# Nanobody mutations against a putative quinol monooxygenase from Flavobacterium

Target sequence: MITVTGTFTVKKNKIEEFQTGTLELQNASLNTDKGCIEYKFHQQQDAPENFFVYEIWDEMASLELHGASQHFNKFSKLLEGNLDKELDIRIYNTI

Starting nanobody, numbered sequentially along the chain: QVQLVESGGGLVQAGGSLRLSCAASGFTEINYAMGWYRQAPGKEREFVAAIQTFYGFTYYADSVKGRFTISRDNAKNTVYLQMNSLKPEDTAVYYCAVGLNNPSKRVEDVDYWGQGTQVTVSS

Modelled complex:
Amino acid sequence: MITVTGTFTVKKNKIEEFQTGTLELQNASLNTDKGCIEYKFHQQQDAPENFFVYEIWDEMASLELHGASQHFNKFSKLLEGNLDKELDIRIYNTI
Amino acid sequence: QVQLVESGGGLVQAGGSLRLSCAASGFTEINYAMGWYRQAPGKEREFVAAIQTFYGFTYYADSVKGRFTISRDNAKNTVYLQMNSLKPEDTAVYYCAVGLNNPSKRVEDVDYWGQGTQVTVSS
Repeated sequence: MITVTGTFTVKKNKIEEFQTGTLELQNASLNTDKGCIEYKFHQQQDAPENFFVYEIWDEMASLELHGASQHFNKFSKLLEGNLDKELDIRIYNTI
Repeated sequence: QVQLVESGGGLVQAGGSLRLSCAASGFTEINYAMGWYRQAPGKEREFVAAIQTFYGFTYYADSVKGRFTISRDNAKNTVYLQMNSLKPEDTAVYYCAVGLNNPSKRVEDVDYWGQGTQVTVSS
């Protein structure tokens, strides 16, 4: 099993757009992506511009297909030009 | 304006190594494929290796697996191709390629090409 974590900081005037966009990505991933076990976005309690995502995939090949999906590409377009900090994406093998 | 700047080609003896680099600029996409194709005299341009930039997945043609390694410097938006155990059949013009419709191993899905760098492997 594969675990993915992501953190990103969005421009403050984009917070509501990202609240919508992250939920759309979350729902599409859970409903349509083979091998998607968990996909949940979070906002930092005292700094809502800071987002965290936690994902679990059955295998690496499932994550590869997700990264090529239309719903992921749509979300990646939303990220472009709207971040205050560099993305931090980490991929783990579940022990 | 998209620019791809290649370097690192040259002449090398069989069994030797070369490192190619390609620096990309002029686009804002974060989820794309960047890599290398090659064209030998009298042959069609063929896929060599690529990296998908968001997750870092790497892809290799069967003919280069275990000998070539692709890597990326995210800070410089530069990809490298470390070519080890070179063979005369690796002789080709090597082209840096960017495909914004990610991930792709097909020539028709490449959006931007570099000018190419010659790699010659003598026996």

All structures and effects described here are computed predictions, and none has been checked by experiment.

## Round 1: I30V+Y55F

Binder I30, in CDR1, touches target L79 and E80, while Y55, in CDR2, lies against target L63, H66, G67, F72, I89 and I91. What does trimming both side chains do?

Prediction: The modelled interaction is essentially unchanged, so the starting design remains the parent sequence. V30 adds target S76 and L87. F55 keeps the tyrosine's neighbours, suggesting that the ring matters more than the hydroxyl.

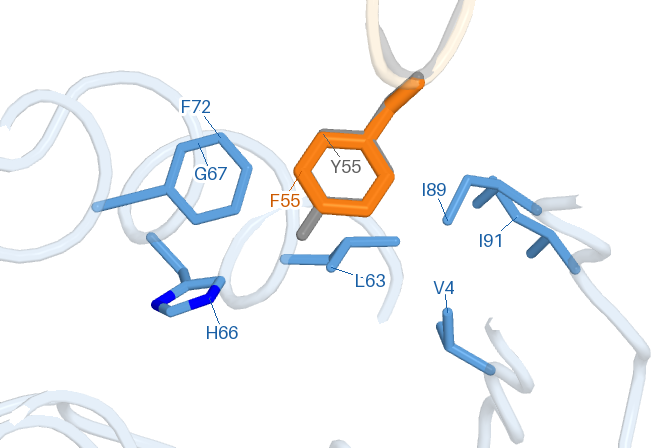
Y55F near target L63, F72 and I91, with the old side chain gray, the new one orange and target residues blue. These views use one predicted model apiece and draw its polar contacts as dashes; only those that persist from model to model count as bonds in the text.

## Round 2: E29N+Y55H+P103Y

Binder E29 rests against target E80, Y55 occupies a largely hydrophobic patch, and P103, in CDR3, grazes target A68. How do asparagine, histidine and tyrosine compare?

Prediction: The modelled interaction gets much weaker, and the nanobody cannot be placed reliably. Histidine may be too polar for the patch, although the other mutations could contribute.

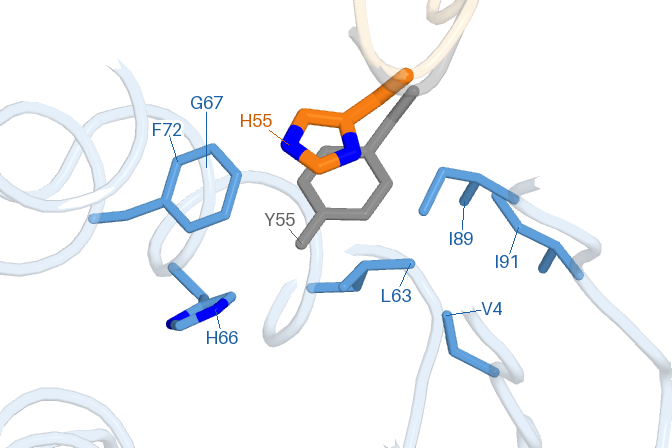
Y55H near target L63, F72 and I89, overlaid on the parent's pose.

## Round 3: Y55F+N101P

Binder Y55 again loses its hydroxyl, and N101, a CDR3 residue without steady target contact, becomes proline. What follows?

Prediction: This pair is predicted to strengthen binding and enters the parent sequence. P101 meets target A68, and F55 keeps its neighbours except target H66, though binder N31 loses a hydrogen bond to target N73. Proline may steady the loop, but its effect is not isolated.

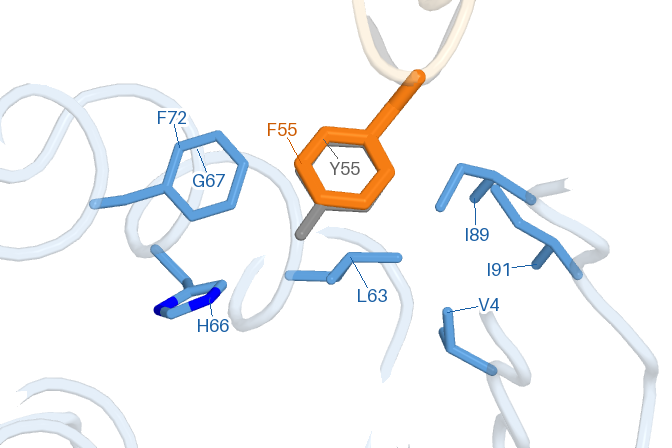
Y55F among target L63, F72, I89 and I91.

## Round 4: I30V+F55I

Binder I30 now touches target S76, L79 and E80, and F55 contacts target L63, G67, F72, I89 and I91. Can branched aliphatic replacements serve?

Prediction: Modelled binding weakens sharply, leaving no dependable pose. Since V30 was tolerated in round 1, suspicion falls on I55, which probably cannot cover the patch as a broad ring does.

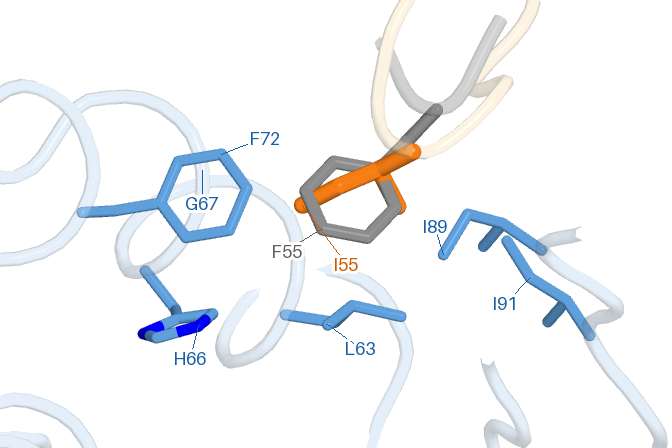
F55I beside target L63, F72 and I91.

## Round 5: T28S+E29D+F55L

Binder T28 brushes target E80. E29 sits near that same acid while forming a salt bridge with target K77, and F55 spans the hydrophobic patch. What happens when all three shrink?

Prediction: The combination is predicted to weaken binding greatly. S28 and D29 preserve much of the earlier arrangement, but L55 touches only target L63. Hydrophobic character alone seems insufficient here.

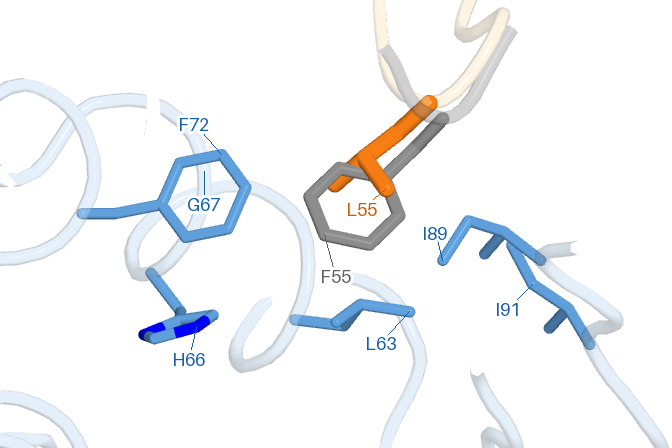
F55L with target L63, F72, I89 and I91.

## Round 6: E29P+T53S+N102R+K105G

Binder E29 lies between the opposite charges of target K77 and E80, while T53, N102 and K105 have no steady target contacts. How does changing all four play out?

Prediction: The modelled interaction gets stronger, and all four join the parent sequence. R102 forms a salt bridge with target E64 and takes over from binder P101 against target A68. P29 gives up the K77 salt bridge but removes the likely repulsion from E80. Either charge change could help, while S53 and G105 make no lasting contact.

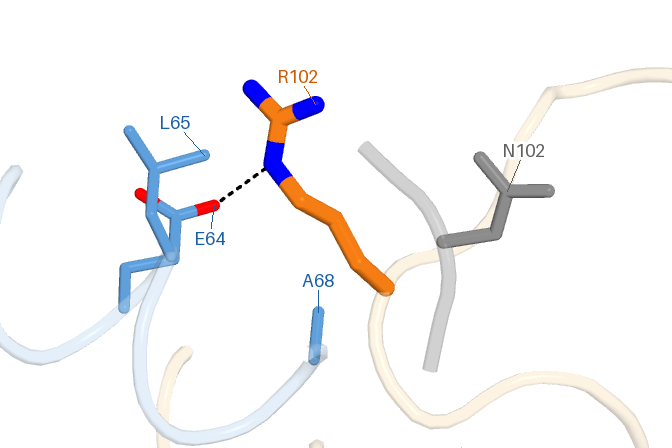
N102R near target E64, L65 and A68.

## Round 7: P29L+F54D+F55L

Binder P29 skims target E80. In CDR2, F54 lies against target F72, L79, L87 and I89, next to F55. What if the proline and both rings are replaced?

Prediction: A large loss of binding is predicted, with no trustworthy placement. Aspartate would be costly to bury among these nonpolar residues, and L55 probably compounds the problem.

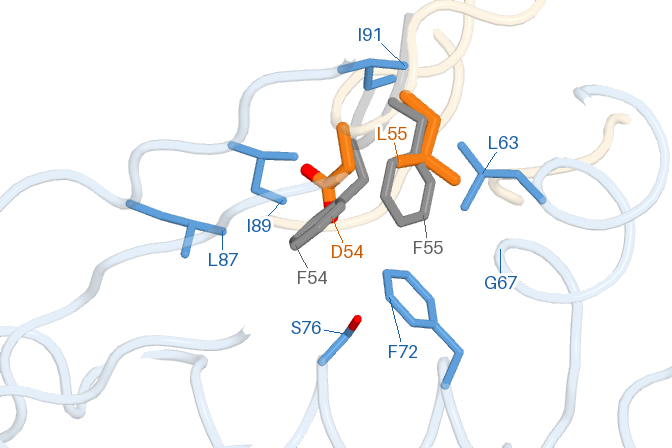
F54D and F55L near target L63, F72, L87 and I89.

## Round 8: A33I+Q52N+S104G

Binder Q52 only just reaches target G67, and neither A33 nor S104 touches the target consistently. Do such peripheral positions matter?

Prediction: These mutations are predicted to strengthen binding and are carried into the parent sequence. None makes steady contact, so the effect is presumably indirect, perhaps through loop shape. Binder N31 regains its hydrogen bond to target N73, and P101 contacts target A68 and adds a backbone hydrogen bond to N73. Meanwhile, binder F55 loses target I89, and R102 loses its salt bridge.

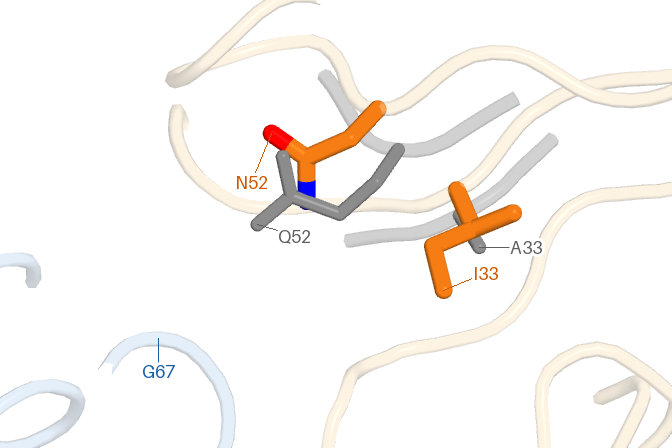
Q52N and A33I with target G67.

## Round 9: P29D+P101E

Binder P29 lightly touches target E80, and P101 engages target A68 and N73. How do acids fare in place of these prolines?

Prediction: The modelled interaction becomes far weaker. D29 pairs with target K77 but puts negative charge beside E80, and E101 finds no steady partner. Binder Y59 also loses a hydrogen bond to target E64, and P103 leaves target S69, suggesting a wider disturbance.

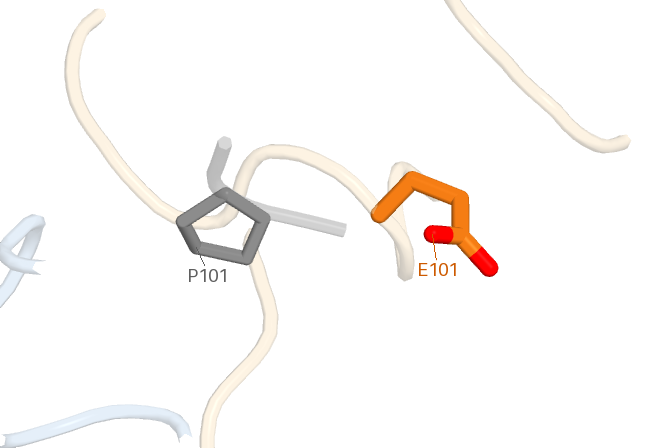
P101E, with the old binder laid onto the new pose and no target residue close enough to draw.

## Round 10: I30Y+F57Y

Binder I30 contacts target S76, L79 and E80, while F57, in CDR2, covers target M60, L63, E64 and I91. What does tyrosine do at both sites?

Prediction: The pair is predicted to weaken binding. Y30 reaches target L83 and L87 but loses S76 and the backbone hydrogen bond to E80. Y57 loses L63 and I91, and binder F55 slips off target G67. The added bulk may unseat the existing fit.

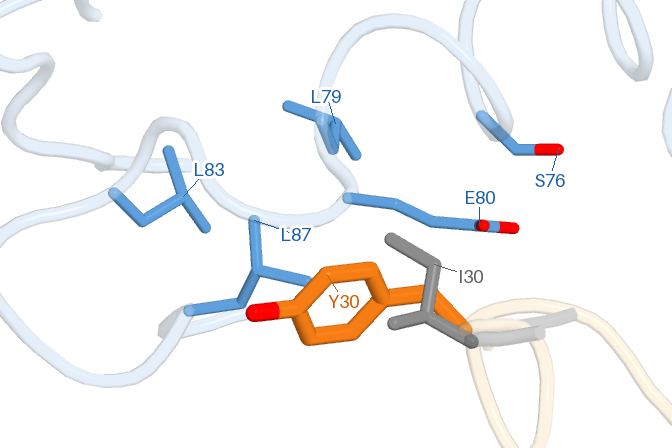
I30Y among target S76, L79, E80, L83 and L87.

## Round 11: P29R+F57Q+Y59R+P103W

Binder P29 borders target E80, F57 covers target M60, L63, E64 and I91, Y59 hydrogen-bonds to target E64, and P103 meets target S69 and Q70. What do three polar side chains and a tryptophan bring?

Prediction: Binding in the model gets much weaker. Q57 hydrogen-bonds to E64 and R59 forms a salt bridge with it, but Q57 loses L63 and I91. W103 shifts to target L65, and R29 makes only glancing contacts. The polar gains apparently cannot repay the lost packing.

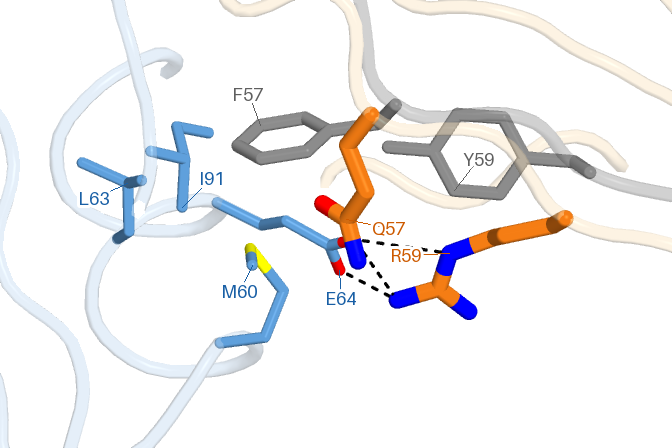
F57Q and Y59R near target M60, L63, E64 and I91.

## Round 12: F55Y+T58P+P101N+R102N

Binder F55 touches target L63, G67, F72 and I91, and T58 has no steady partner. P101 engages target A68 and N73, which R102 grazes. What comes of three reversions and a new proline?

Prediction: Together they are predicted to weaken binding substantially. Y55 keeps the ring contacts and adds target I89, so the cause probably lies elsewhere. N101 loses A68 and the backbone hydrogen bond, N102 has no steady contact, and P58 may distort CDR2.

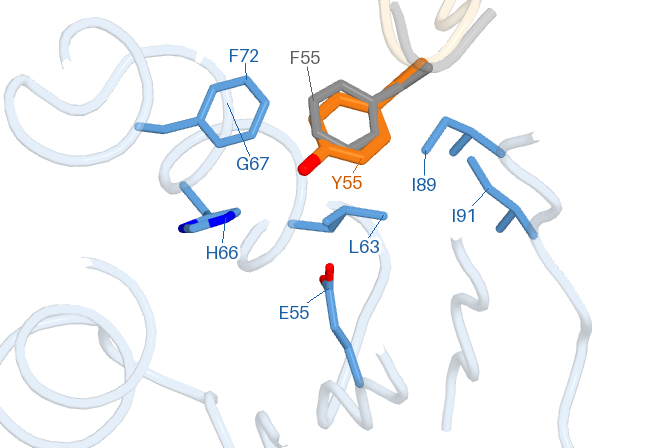
F55Y among target L63, F72, I89 and I91.

## Round 13: Y59Q+R102A

Binder Y59 both leans on and hydrogen-bonds to target E64, whereas R102 only brushes target A68 and N73. Are smaller side chains enough?

Prediction: The modelled interaction weakens markedly. Q59 scarcely reaches E64, and A102 only skims A68. Binder P101 loses its hydrogen bond and P103 leaves target S69, so the mutations may loosen both CDR2 and CDR3.

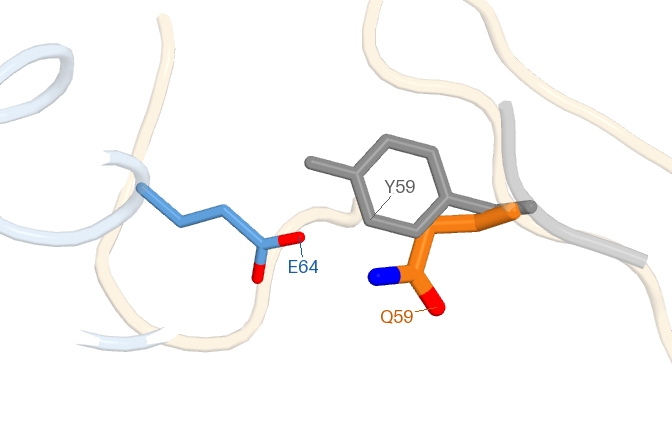
Y59Q beside target E64.

## Round 14: T28G+N31G+F57A

Binder T28 grazes target E80. N31 touches target F72 and hydrogen-bonds to target N73 and the G67 backbone, while F57 covers the patch around target M60. What if these side chains are stripped back?

Prediction: Predicted binding falls steeply, and the pose is uncertain. Glycine cannot supply N31's side-chain hydrogen bonds, and alanine cannot cover a ring's area; either could account for the result.

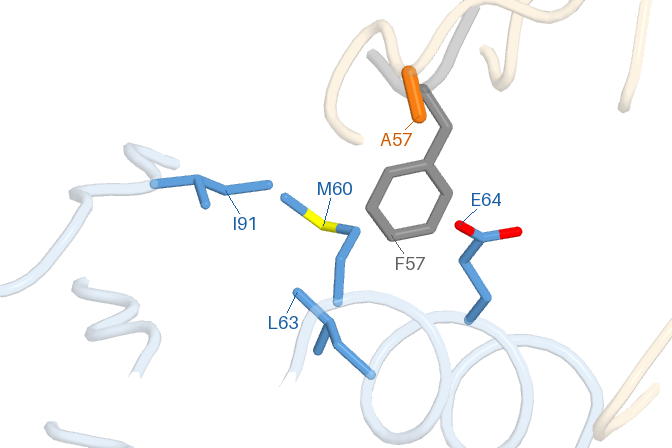
F57A near target M60, L63, E64 and I91, overlaid on the parent's pose.

## Round 15: F54L+P103Y

Binder F54 contacts target F72, L79, L87 and I89, and P103 sits against target S69 and Q70. How does removing one aromatic ring and adding another work out?

Prediction: This is predicted to weaken binding considerably. L54 loses L79, and Y103 moves to target L65. Binder F55 regains target I89, but P101 loses its hydrogen bond. Poorer filling at 54 and a shifted CDR3 are both plausible causes.

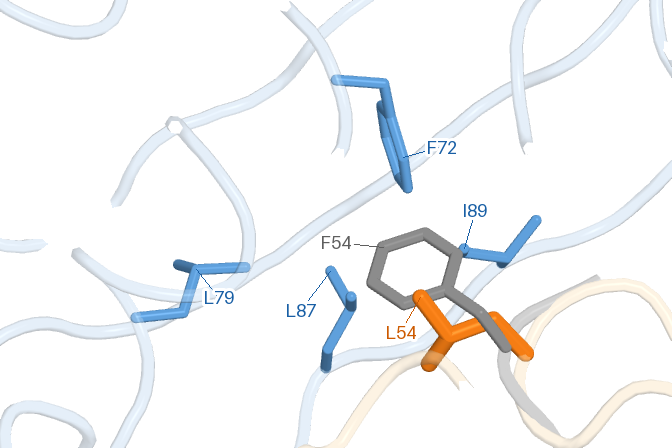
F54L among target F72, L79, L87 and I89.

## Round 16: T28H+F54V+F55S+P101I

Binder T28 borders target E80, F54 and F55 share target F72, and P101 engages target A68 and N73. What follows from replacing all four?

Prediction: The modelled interaction is far weaker, with no reliable binding geometry. Valine and serine probably leave much of the hydrophobic surface uncovered, though the other mutations may contribute.

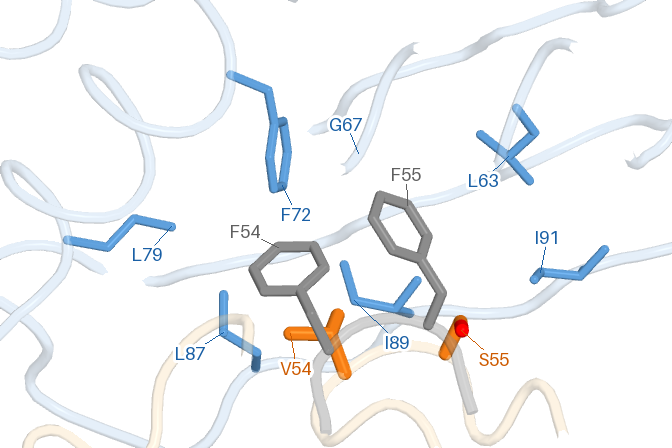
F54V and F55S near target L63, F72 and L87, overlaid on the parent's pose.

## Round 17: F57T+Y59F+R102P+P103F

Binder F57 and Y59 both touch target E64, with F57 also covering target M60, L63 and I91. R102 and P103 lie along target A68 to N73. How does this reshaping of CDR2 and CDR3 fare?

Prediction: A much weaker interaction is predicted. T57 retains only M60, and F59 lacks the hydroxyl for bonding to E64. P102 meets A68, but F103 finds no steady contact, and both hydrogen bonds to N73 disappear. These losses probably add up.

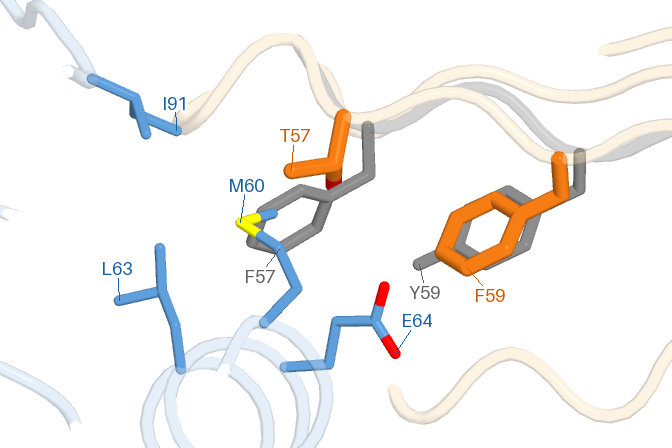
F57T and Y59F near target M60, L63, E64 and I91.

## Round 18: N31I+Y59K

Binder N31 hydrogen-bonds to target G67 and N73, and Y59 to target E64. Can isoleucine and lysine stand in?

Prediction: They are predicted to weaken binding severely, and no convincing pose emerges. Isoleucine's side chain cannot form hydrogen bonds. Lysine could pair with E64, but may be a poor substitute for the ring's packing.

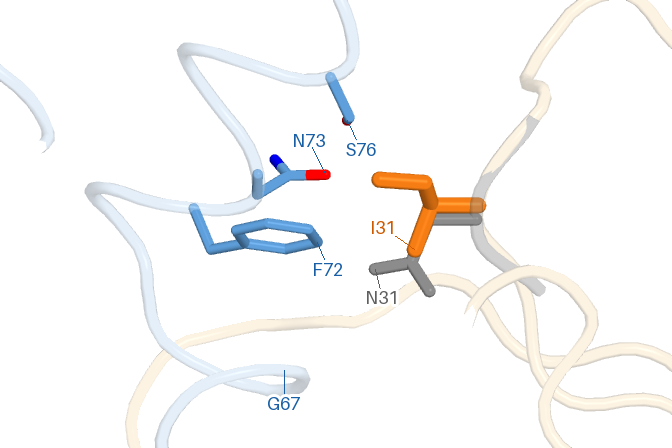
N31I near target G67, F72, N73 and S76.

## Round 19: I30Q+F54E+F55Y

Binder I30 and F54 share target L79, and F55 contacts target L63, G67, F72 and I91. What happens when all three become more polar?

Prediction: The modelled interaction gets much weaker, and the placement is unreliable. Tyrosine fits position 55 in the starting design, so the likelier causes are Q30 and, especially, the charge of E54 on a nonpolar surface.

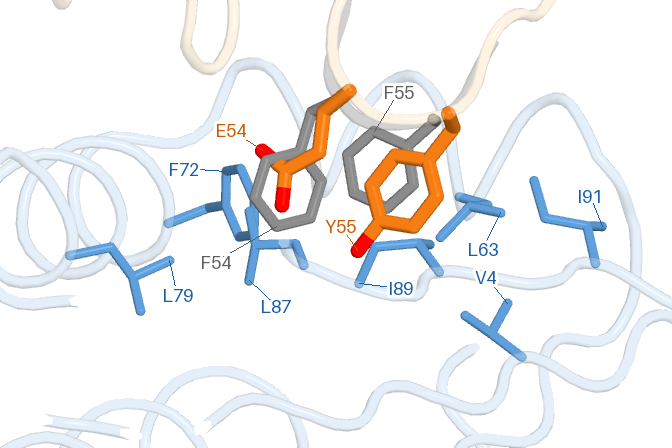
F54E and F55Y near target F72, L79, L87 and I89, overlaid on the parent's pose.

## The resulting design

The best design is the parent sequence from round 8, combining Y55F+N101P, E29P+T53S+N102R+K105G and A33I+Q52N+S104G. It is predicted to bind far more strongly than the start, with a confidently modelled interface.

Its sequence: QVQLVESGGGLVQAGGSLRLSCAASGFTPINYIMGWYRQAPGKEREFVAAINSFFGFTYYADSVKGRFTISRDNAKNTVYLQMNSLKPEDTAVYYCAVGLPRPGGRVEDVDYWGQGTQVTVSS

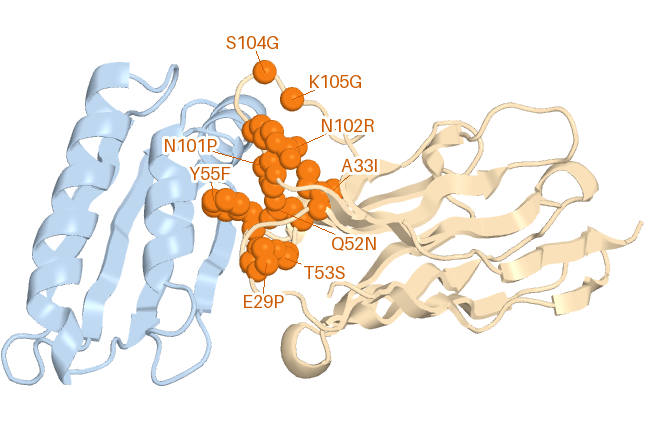
The final complex, with the target pale blue, the binder pale orange and side chains that differ from the start as orange spheres.

## What this target wants from a binder

The predictions favor three phenylalanines in CDR2: binder F54 against target F72, L79, L87 and I89; F55 against target L63, G67, F72 and I91; and F57 against target M60, L63, E64 and I91. Tyrosine also fits at 55, and a compact hydrophobic residue suits binder position 30, beside target L79.

Around this core, they favor binder N31 hydrogen-bonding to target G67 and N73, Y59 hydrogen-bonding to target E64, and prolines at 101 and 103 against the target helix and loop from A68 to N73.

They disfavor nonaromatic replacements for the CDR2 rings, acids at binder position 54, bulky aromatics at 103 and, more tentatively, negative charge at 29 beside target E80. New salt bridges do not appear to make up for lost packing. Because every round combines mutations, these preferences for individual positions remain inferences.